The target is the tRNA threonylcarbamoyladenosine biosynthesis protein TsaE from a Thermoleophilia bacterium.

Target sequence: MDAAHGSMTLRTLDETAMLGRALAEVLARGDLVLLRGEVGAGKTTLVRAVARGLGIADPIVSPTYLLAQRYQGRHPLLHIDAYRLSGADDEELGLLLDDAPDAVTMVEWPDALSAGLPPAQMAITIEILDSRERLLRFTSRPSRLTDLERHLGDLRDRYVHAAAERGGDT

Starting nanobody, numbered sequentially along the chain: QVQLQESGGGLVQPGGSLRLSCAASGDTSDIYEIGWYRQSPGKQRELVATITSSGRKKHVYSVKGRFTISRENAKNAWYLQMNSLKPEDTGVYYCHAIDELGYQSWGQGTQVTVSS

This is the structural model for those sequences.
Amino acid sequence: MDAAHGSMTLRTLDETAMLGRALAEVLARGDLVLLRGEVGAGKTTLVRAVARGLGIADPIVSPTYLLAQRYQGRHPLLHIDAYRLSGADDEELGLLLDDAPDAVTMVEWPDALSAGLPPAQMAITIEILDSRERLLRFTSRPSRLTDLERHLGDLRDRYVHAAAERGGDT
Amino acid sequence: QVQLQESGGGLVQPGGSLRLSCAASGDTSDIYEIGWYRQSPGKQRELVATITSSGRKKHVYSVKGRFTISRENAKNAWYLQMNSLKPEDTGVYYCHAIDELGYQSWGQGTQVTVSS
């Protein structure tokens, strides 16, 4: 299946919150979302923004030491941080993902689990451009990016949908 | 769907070198990671090395300093340079691709035999 691509820049926490609300509207139970980026790029901040869009009031902190945490919201949220894994075997990974069919699952640092993860609905790479600005690149099954674009509100002007044949940009 | 084709295997003496090649075709635009795996007789397939689309490399301890994974500029081709080969490196070597969403593809494998 061909993937869809898009990108956008964010500069403020308010803009991240707007994106999180939009993602919360388009993500569904069973969706796996991969979050890539350096330390400090904003992966956990984005998880927090999505959690707020799902109506989760709990504090969202990186589950680095615990590997995963589950939260209750409009959809349950399963937050996995694979940073400290040095390669989970199939049994350990199966336990981490046991609830994934009934949740929106967001995985930080997915490369540690790479060949062991099922295919994702969406991958988001966050690049640091400067002290405030981040570039987000989206790769997703097509319907999710189409839906996301429709829910971006004021962020719509920042979003660039990449067509494979036309090479669109901002 | 990505199709992978390995080449470059063969018989080599201990201390020798080989260069394995992996060519990708089909829907290659979203390849996120290429890996080399090997399967020795009687053992499970194991990771040897990976390289991401950004160029970040990882090698397992047993081959670090002897093997180098690399990518050919402007082509959908990847390499595993294997130096200072040892008999324990004998096995079938497989190219493996993961796209940005985690879909996986495997090559057919190429035999490497290190024997005096």
């Amino acid at each position: 299946m061909d993937a869809a691509h898009g990108s956008m820049t964010l500069r403020t926490l308010d803009e991240t919150a707007m994106l999180g609300r939009a993602l919360a509207e388009v993500l569904a139970r069973g969706d796996l979302v991969l979050l890539r980026g350096e330390v400090g790029a904003g992966k956990t901040t984005l998880v927090r923004a999505v959690a707020r869009g799902l109506g989760i009031a709990d504090p969202i902190v990186s589950p680095t030491y615990l590997l995963a945490q589950r939260y209750q919201g409009r959809h349950p949220l399963l937050h996995i941080d694979a940073y400290r894994l040095s390669g989970a075997d199939d049994e350990e990974l199966g336990l981490l993902l046991d609830d994934a069919p009934d949740a929106v699952t967001m995985v930080e640092w997915p490369d540690a689990l790479s060949a062991g993860l099922p295919p994702a609905q969406m991958a988001i790479t966050i690049e640091i451009l400067d002290s405030r600005e981040r570039l987000l690149r989206f790769t997703s099954r097509p319907s999710r990016l189409t839906d996301l674009e429709r829910h971006l509100g004021d962020l719509r002007d920042r979003y660039v949908h990449a067509a494979a044949e036309r090479g669109g940009d901002t | 769907q990505v199709q992978l084709q390995e080449s470059g295997g063969g018989l080599v003496q201990p201390g020798g070198s080989l260069r394995l090649s992996c060519a990708a075709s089909g829907d290659t635009s979203d390849i996120y990671e290429i890996g080399w795996y090997r399967q020795s007789p009687g053992k499970q397939r194991e990771l040897v090395a990976t390289i991401t689309s950004s160029g970040r490399k990882k090698h397992v301890y047993s081959v670090k300093g002897r093997f180098t994974i690399s990518r050919e500029n402007a082509k959908n081709a990847w390499y595993l340079q294997m130096n200072s080969l040892k008999p324990e490196d004998t096995g079938v070597y497989y190219c493996h691709a993961i796209d940005e969403l985690g879909y996986q593809s495997w090559g057919q494998g190429t035999q490497v035999t290190v024997s005096s």

All structures and binding effects described here are computed, and none has been measured.

The first mutant combines p.Glu33Met in CDR1 with p.Ile98Thr and p.Tyr103Asp in CDR3. In the starting nanobody, Glu33 grazes target Ser114, Ile98 rests against target Ser114 and Ala115, and Tyr103 lies on target Pro119 while hydrogen-bonding to Arg141. The mutant scores far above the starting design and becomes the reference, the design on which subsequent mutants are built and judged. Met33 now contacts target Asp111, Thr98 only brushes Ser114, and Asp103 meets target Met1 and forms a salt bridge with Arg141. Elsewhere, binder His96 and Leu101 gain contacts with target Ala115 and Arg141, respectively, while binder Asp30 loses its hydrogen bond to target His5. Pairing a carboxylate with Arg141 and removing one near Asp111 could both help, but their effects cannot be separated.

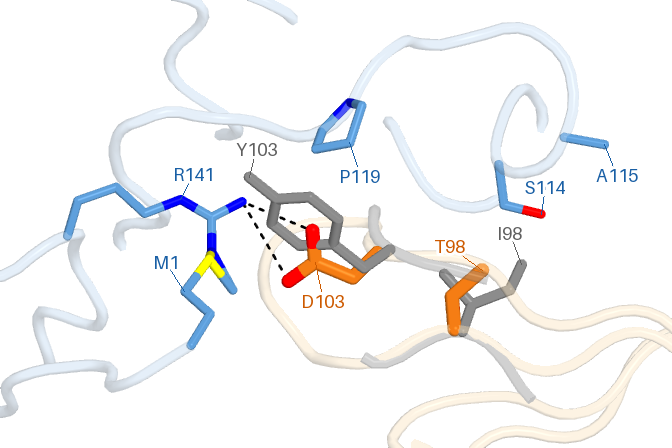
The p.Tyr103Asp and p.Ile98Thr sites near target Met1, Ser114, Ala115, Pro119 and Arg141, with old side chains gray, new ones orange and target residues blue. Here and below, any dashes link polar atoms that lie close in one sampled model; the text goes by what most predictions agree on, which may be fewer bonds.

In CDR3, p.Gly102Val replaces a glycine that makes only marginal contact with target Pro119. This mutant ranks better and takes over as the reference. Val102 sits against target Ser114, so a compact, branched side chain probably fills space that glycine leaves empty, and it may also stiffen the loop.

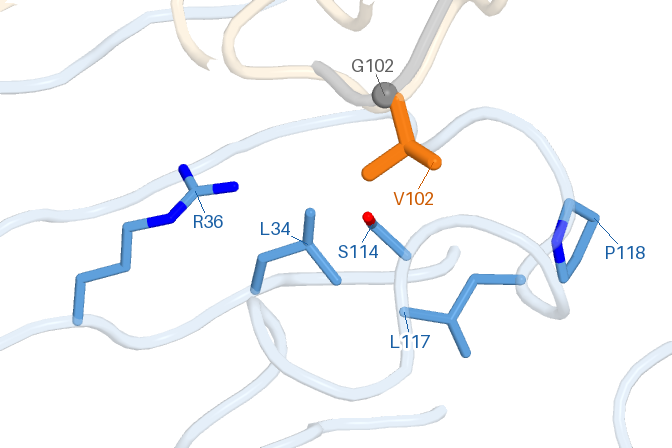
The p.Gly102Val site with target Leu34, Arg36, Ser114, Leu117 and Pro118.

The mutation p.Ser29Asp alters a CDR1 residue with no persistent target contact. It is predicted to be neutral, and the reference stands. Asp29 is equally uninvolved, which presumably explains why the added charge matters little.

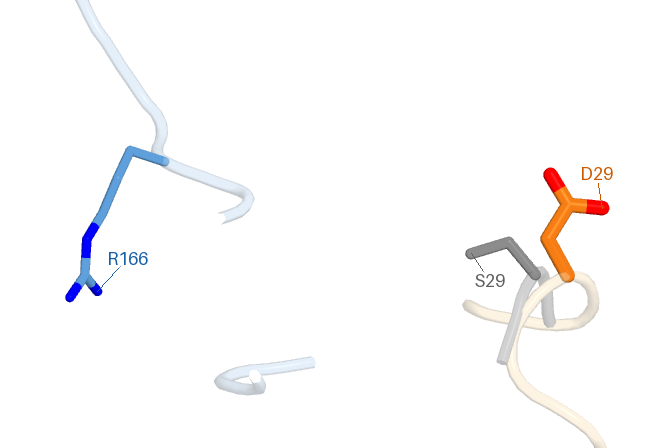
The p.Ser29Asp site and target Arg166.

Next, p.Leu101Tyr changes a deeply engaged CDR3 residue. Leu101 makes a main-chain hydrogen bond with target Ala120 and nestles among Ala120, Met122, Ala123, Thr139, Ser140 and Arg141. The mutant scores far below the reference, and its complex cannot be modelled reliably. A plausible reading is that this site fits an aliphatic side chain closely and cannot accommodate a larger ring bearing a hydroxyl.

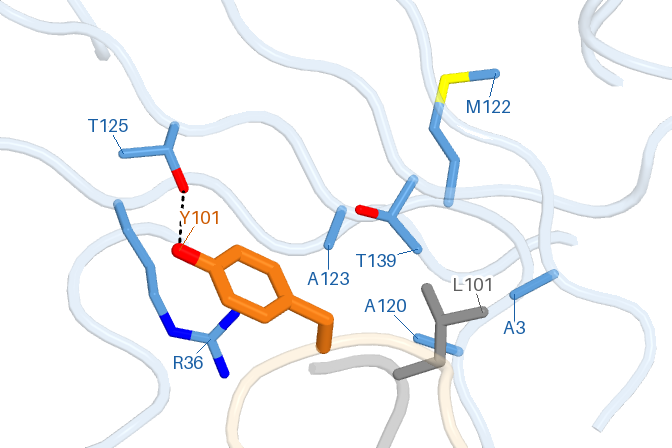
The p.Leu101Tyr site with target Ala3, Arg36, Ala120, Met122, Ala123, Thr125 and Thr139.

Another mutant joins p.Asp30Tyr and p.Tyr32Met in CDR1 to p.Leu101Ile. Asp30 skims target Met1 and Arg166, Tyr32 lies against target Arg36 and Asp111 and hydrogen-bonds to the latter, and Leu101 occupies its site beside target Ala120. The combination ranks far worse and yields no dependable binding geometry. Disturbing both Tyr32 and Leu101 may be the cause, although no individual mutation can be blamed from this result.

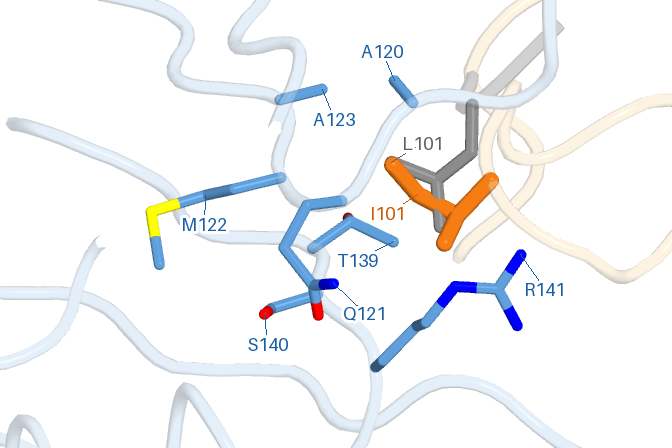
The p.Leu101Ile site in the combined mutant, with target Ala120 to Ala123 and Thr139 to Arg141.

Taken alone, p.Leu101Ile exchanges the leucine lodged between target Ala120, Ala123 and Thr139 for its isomer. The mutation is predicted to be deleterious, though less so than the preceding combination, and is not kept. Ile101 retains the main-chain bond and most of the packing but loses target Ser140, while binder Glu100 gains a salt bridge with target Arg137. Since size and hydrophobicity are essentially unchanged, shape is the likely issue: branching nearer the backbone seems to suit the site less well.

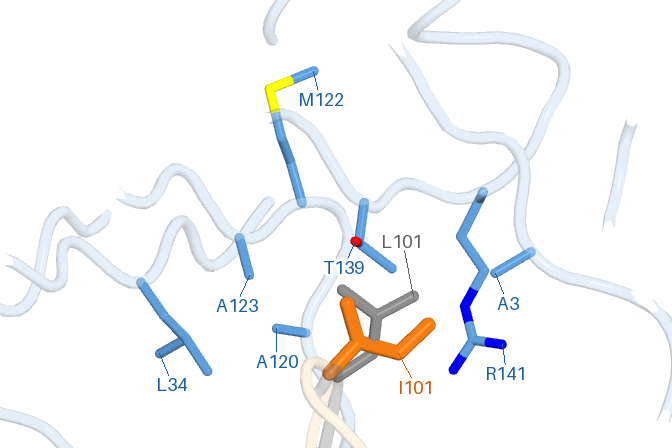
The lone p.Leu101Ile mutation with target Ala3, Leu34, Ala120, Met122, Ala123, Thr139 and Arg141.

The CDR1 mutations p.Asp27Glu, p.Ser29Phe and p.Asp30Ser are introduced together. Both aspartates lightly touch target Met1, Asp30 also grazes Arg166, and Ser29 has no regular partner. This mutant ranks far worse than the reference. The nanobody shifts on the target, with Phe29 brushing target Glu165 and neither Glu27 nor Ser30 holding a contact. Such small contact changes do not explain so large a decline, although an altered loop conformation might.

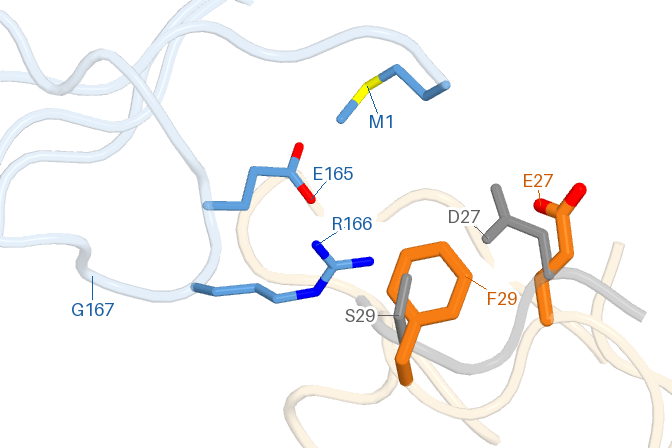
The p.Asp27Glu and p.Ser29Phe sites with target Met1, Glu165, Arg166 and Gly167.

With p.Gln104Asp, the residue replaced is a CDR3 glutamine that hydrogen-bonds to the backbone of target Ser114 and Leu117 and leans on Ala115. The mutant scores below the reference. Asp104 has no lasting contact, and a new one between binder Val102 and target Pro119 does not make up the difference. Aspartate is shorter and lacks the amide hydrogens that can be donated to backbone carbonyls, which probably accounts for the loss.

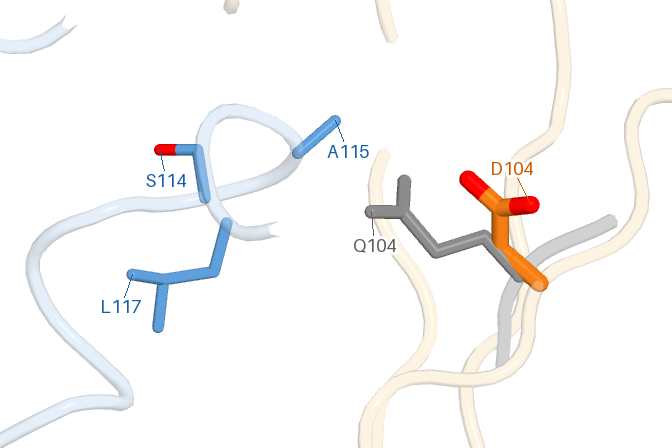
The p.Gln104Asp site with target Ser114, Ala115 and Leu117.

The next mutant spans the CDRs, with p.Ser29Asp and p.Asp30Asn in CDR1, p.Lys58Asn in CDR2 and p.Asp99Thr in CDR3. Ser29 and Lys58 have no stable contacts, Asp30 skims target Met1 and Arg166, and Asp99 rests on Met1. It ranks better, and all of these mutations pass into the new reference. None of the new residues holds a steady contact with the target, so contacts do not explain the gain. Because p.Ser29Asp alone is neutral, the benefit probably involves the other changes, perhaps through loop conformation or charge distribution.

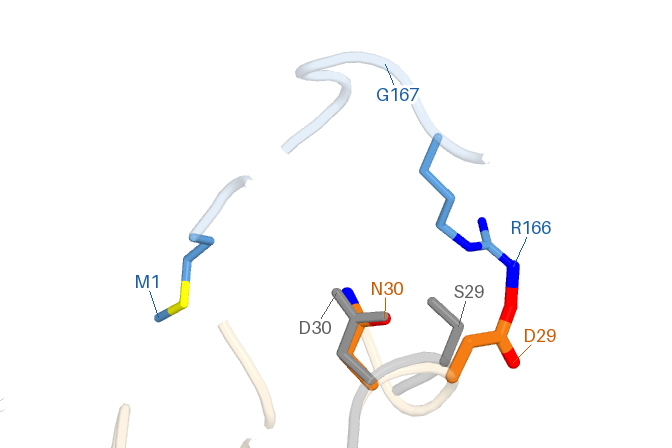
The p.Asp30Asn and p.Ser29Asp sites with target Met1, Arg166 and Gly167.

Within CDR3, p.His96Arg, p.Val102Pro and p.Asp103Asn are combined. His96 contacts target Ala115, Val102 contacts target Ser114, and Asp103 touches target Met1 while pairing with Arg141. The set is predicted to be strongly deleterious, and the nanobody cannot be placed with confidence. Asparagine cannot preserve the salt bridge, proline constrains the backbone, and arginine adds length and charge; any of these could contribute.

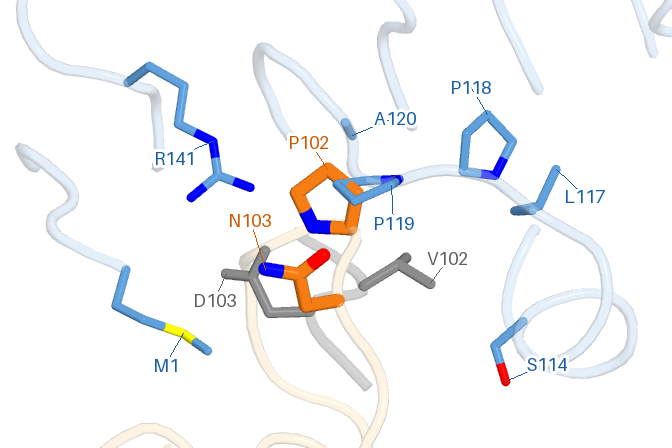
The p.Val102Pro and p.Asp103Asn sites, with the mutant overlaid on the reference pose, near target Met1, Ser114, Leu117 to Ala120 and Arg141.

A further mutant carries p.Met33Ala, p.Glu100Phe and p.Gln104Asn. Met33 lies on target Asp111, and Gln104 bonds to the backbone of target Ser114 and Leu117. Glu100 makes a backbone hydrogen bond to target Arg36, a salt bridge with Arg137, and both a hydrogen bond and close contact with Thr139. The mutant scores far below the reference, leaving no trustworthy model of the complex. Phenylalanine cannot reproduce the polar side-chain interactions of Glu100, and the shortened residues may fall short of their partners, but the share of each is unknown.

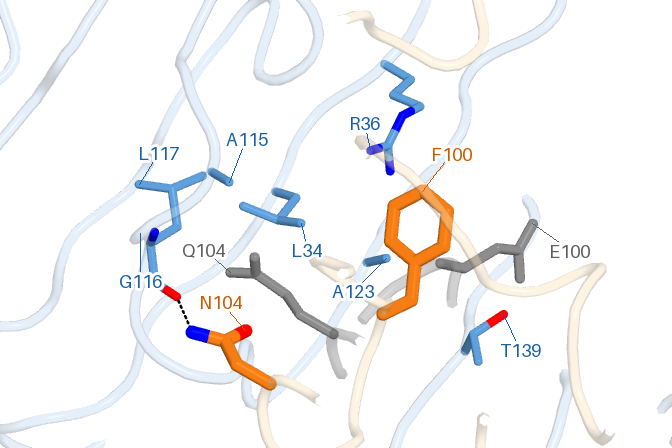
The p.Glu100Phe and p.Gln104Asn sites with target Leu34, Arg36, Ala115 to Leu117, Ala123 and Thr139.

The mutations p.Leu101Phe, p.Val102Met and p.Gln104Val replace the leucine beside target Ala120, the valine on target Ser114 and the glutamine bonded to the nearby target backbone. Together they rank far worse, and the binding mode is uncertain. The result echoes those for tyrosine at binder position 101 and for the loss of the amide at 104, without isolating either effect.

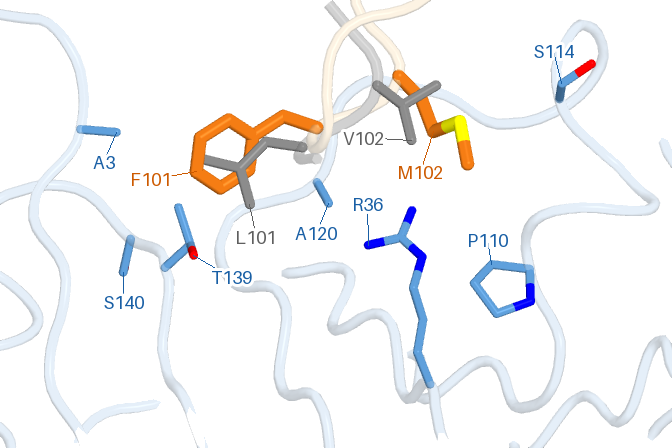
The p.Leu101Phe and p.Val102Met sites with target Ala3, Arg36, Pro110, Ser114, Ala120, Thr139 and Ser140.

Back in CDR1, p.Asp27Leu replaces an aspartate that has no sustained target contact in the current reference. The mutant ranks about level with the reference and is not carried forward. Leu27 finds no partner either, suggesting that added hydrophobicity offers little where there is no surface to bury it against.

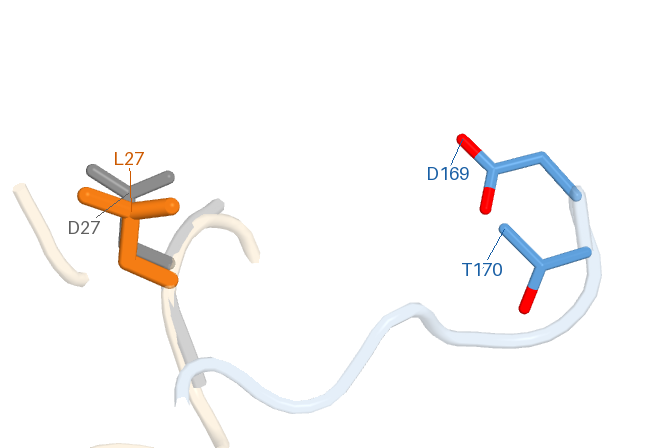
The p.Asp27Leu site with target Asp169 and Thr170.

The mutation p.Tyr32Ser removes a CDR1 ring that lies against target Arg36 and Asp111 and now hydrogen-bonds to both. A strongly deleterious effect is predicted. Ser32 loses touch with the target, and the computed gains elsewhere, binder Val102 on target Leu117 and a bond from binder Gln104 to the backbone of target Ala115, do not compensate. A hydroxyl alone appears insufficient without the ring that carries it to the charged pair and supplies packing surface.

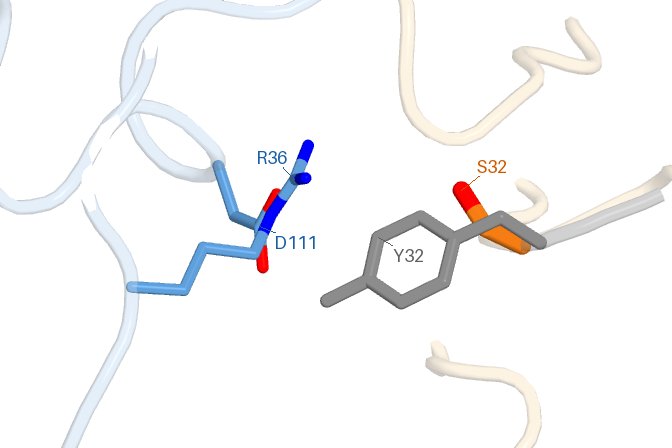
The p.Tyr32Ser site with target Arg36 and Asp111.

In another mutant, p.Tyr32Leu accompanies p.Leu101Gly and p.Val102Ile. The original residues engage target Arg36 and Asp111, the site around target Ala120, and target Ser114, respectively. It scores far below the reference. The nanobody adopts a different pose, in which Leu32 meets target Thr125 and Arg137, Gly101 makes a backbone hydrogen bond to target Arg36, and Ile102 contacts target Met1 and Thr139. Losing both the tyrosine and the leucine plausibly removes the anchors for the original orientation.

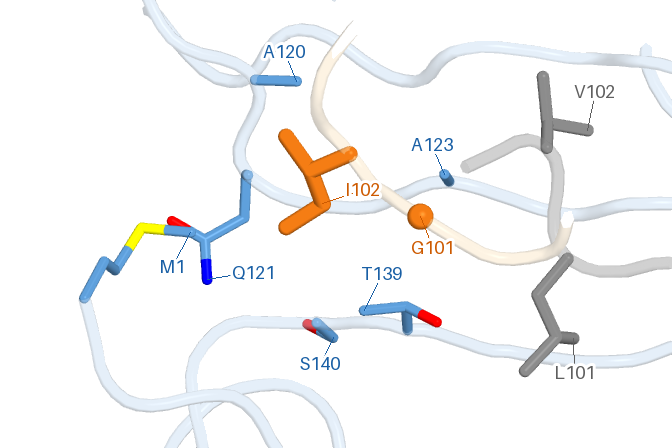
The p.Leu101Gly and p.Val102Ile sites, with the old binder overlaid on the new pose, near target Met1, Ala120, Gln121, Ala123, Thr139 and Ser140.

The mutation p.Val102Tyr enlarges the CDR3 residue that rests on target Ser114. This mutant ranks worse than the reference. Tyr102 nevertheless reaches widely, contacting target Leu34, Pro110, Ser114 and Leu117 and hydrogen-bonding to the backbone of Pro110 and to both the backbone and side chain of Asp111. Meanwhile, binder Asp103 loses its contact with target Met1, and binder Gln104 loses its packing against target Ala115. The ring may be accommodated at its neighbours' expense, so a richer set of contacts at one residue need not improve the whole interface.

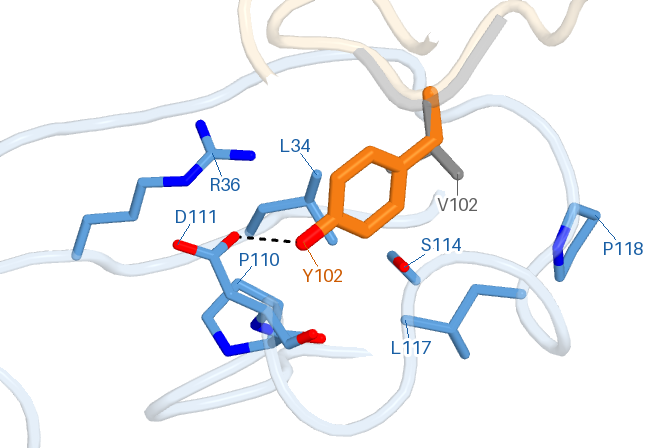
The p.Val102Tyr site with target Leu34, Arg36, Pro110, Asp111, Ser114, Leu117 and Pro118.

The mutations p.Asp27Tyr, p.Thr98Glu, p.Leu101Gln and p.Val102Ser are applied together. Asp27 has no regular partner, Thr98 grazes target Ser114, Val102 rests on that serine, and Leu101 fills the site beside target Ala120. The mutant ranks far worse, and no reliable arrangement of the complex emerges. Making binder positions 101 and 102 polar probably weakens their packing, though the other mutations may also contribute.

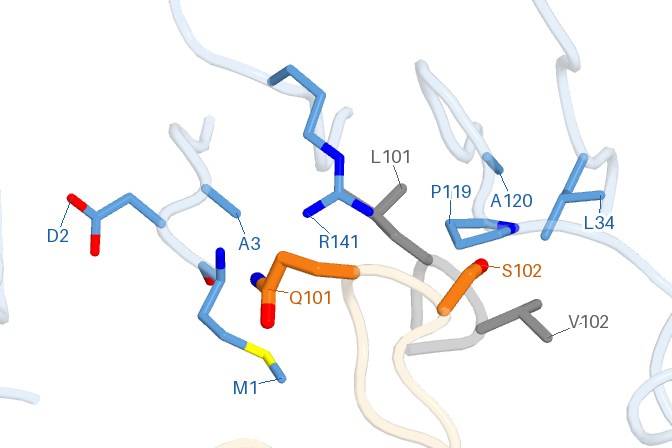
The p.Leu101Gln and p.Val102Ser sites, with the mutant overlaid on the reference pose, near target Met1 to Ala3, Leu34, Pro119, Ala120 and Arg141.

The best design overall is the standing reference, which carries p.Ser29Asp, p.Asp30Asn, p.Glu33Met, p.Lys58Asn, p.Ile98Thr, p.Asp99Thr, p.Gly102Val and p.Tyr103Asp. It scores far above the starting nanobody, and its interface is predicted with confidence.

Final sequence: QVQLQESGGGLVQPGGSLRLSCAASGDTDNIYMIGWYRQSPGKQRELVATITSSGRKNHVYSVKGRFTISRENAKNAWYLQMNSLKPEDTGVYYCHATTELVDQSWGQGTQVTVSS

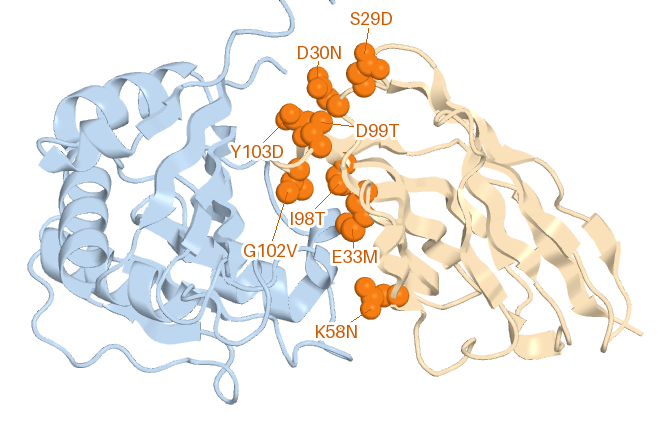
The whole final complex, with the target pale blue, the binder pale orange and side chains that differ from the start shown as orange spheres.

The predictions favor an interface carried by binder Tyr32 and CDR3 residues 100 to 104. Single mutations give the clearest guidance: tyrosine at 32 to span target Arg36 and Asp111, leucine at 101 to fit among target Ala120, Ala123 and Thr139, a compact valine at 102 against target Ser114, and glutamine at 104 to reach the target backbone at Ser114 and Leu117. The modelled contacts also support acidic residues at binder positions 100 and 103, facing target Arg137 and Arg141, and methionine at 33 beside target Asp111, although these are tested only in combinations. Binder His96 and the framework residues Tyr37 and Trp106 complete the packing around target Ala115.

The predictions disfavor truncating binder Tyr32, altering the shape of Leu101, placing a bulky ring at 102, or replacing Gln104 with a short acid. Binder positions 27 and 29 tolerate the single changes tried, but even this peripheral part of CDR1 can be costly to alter at several positions at once.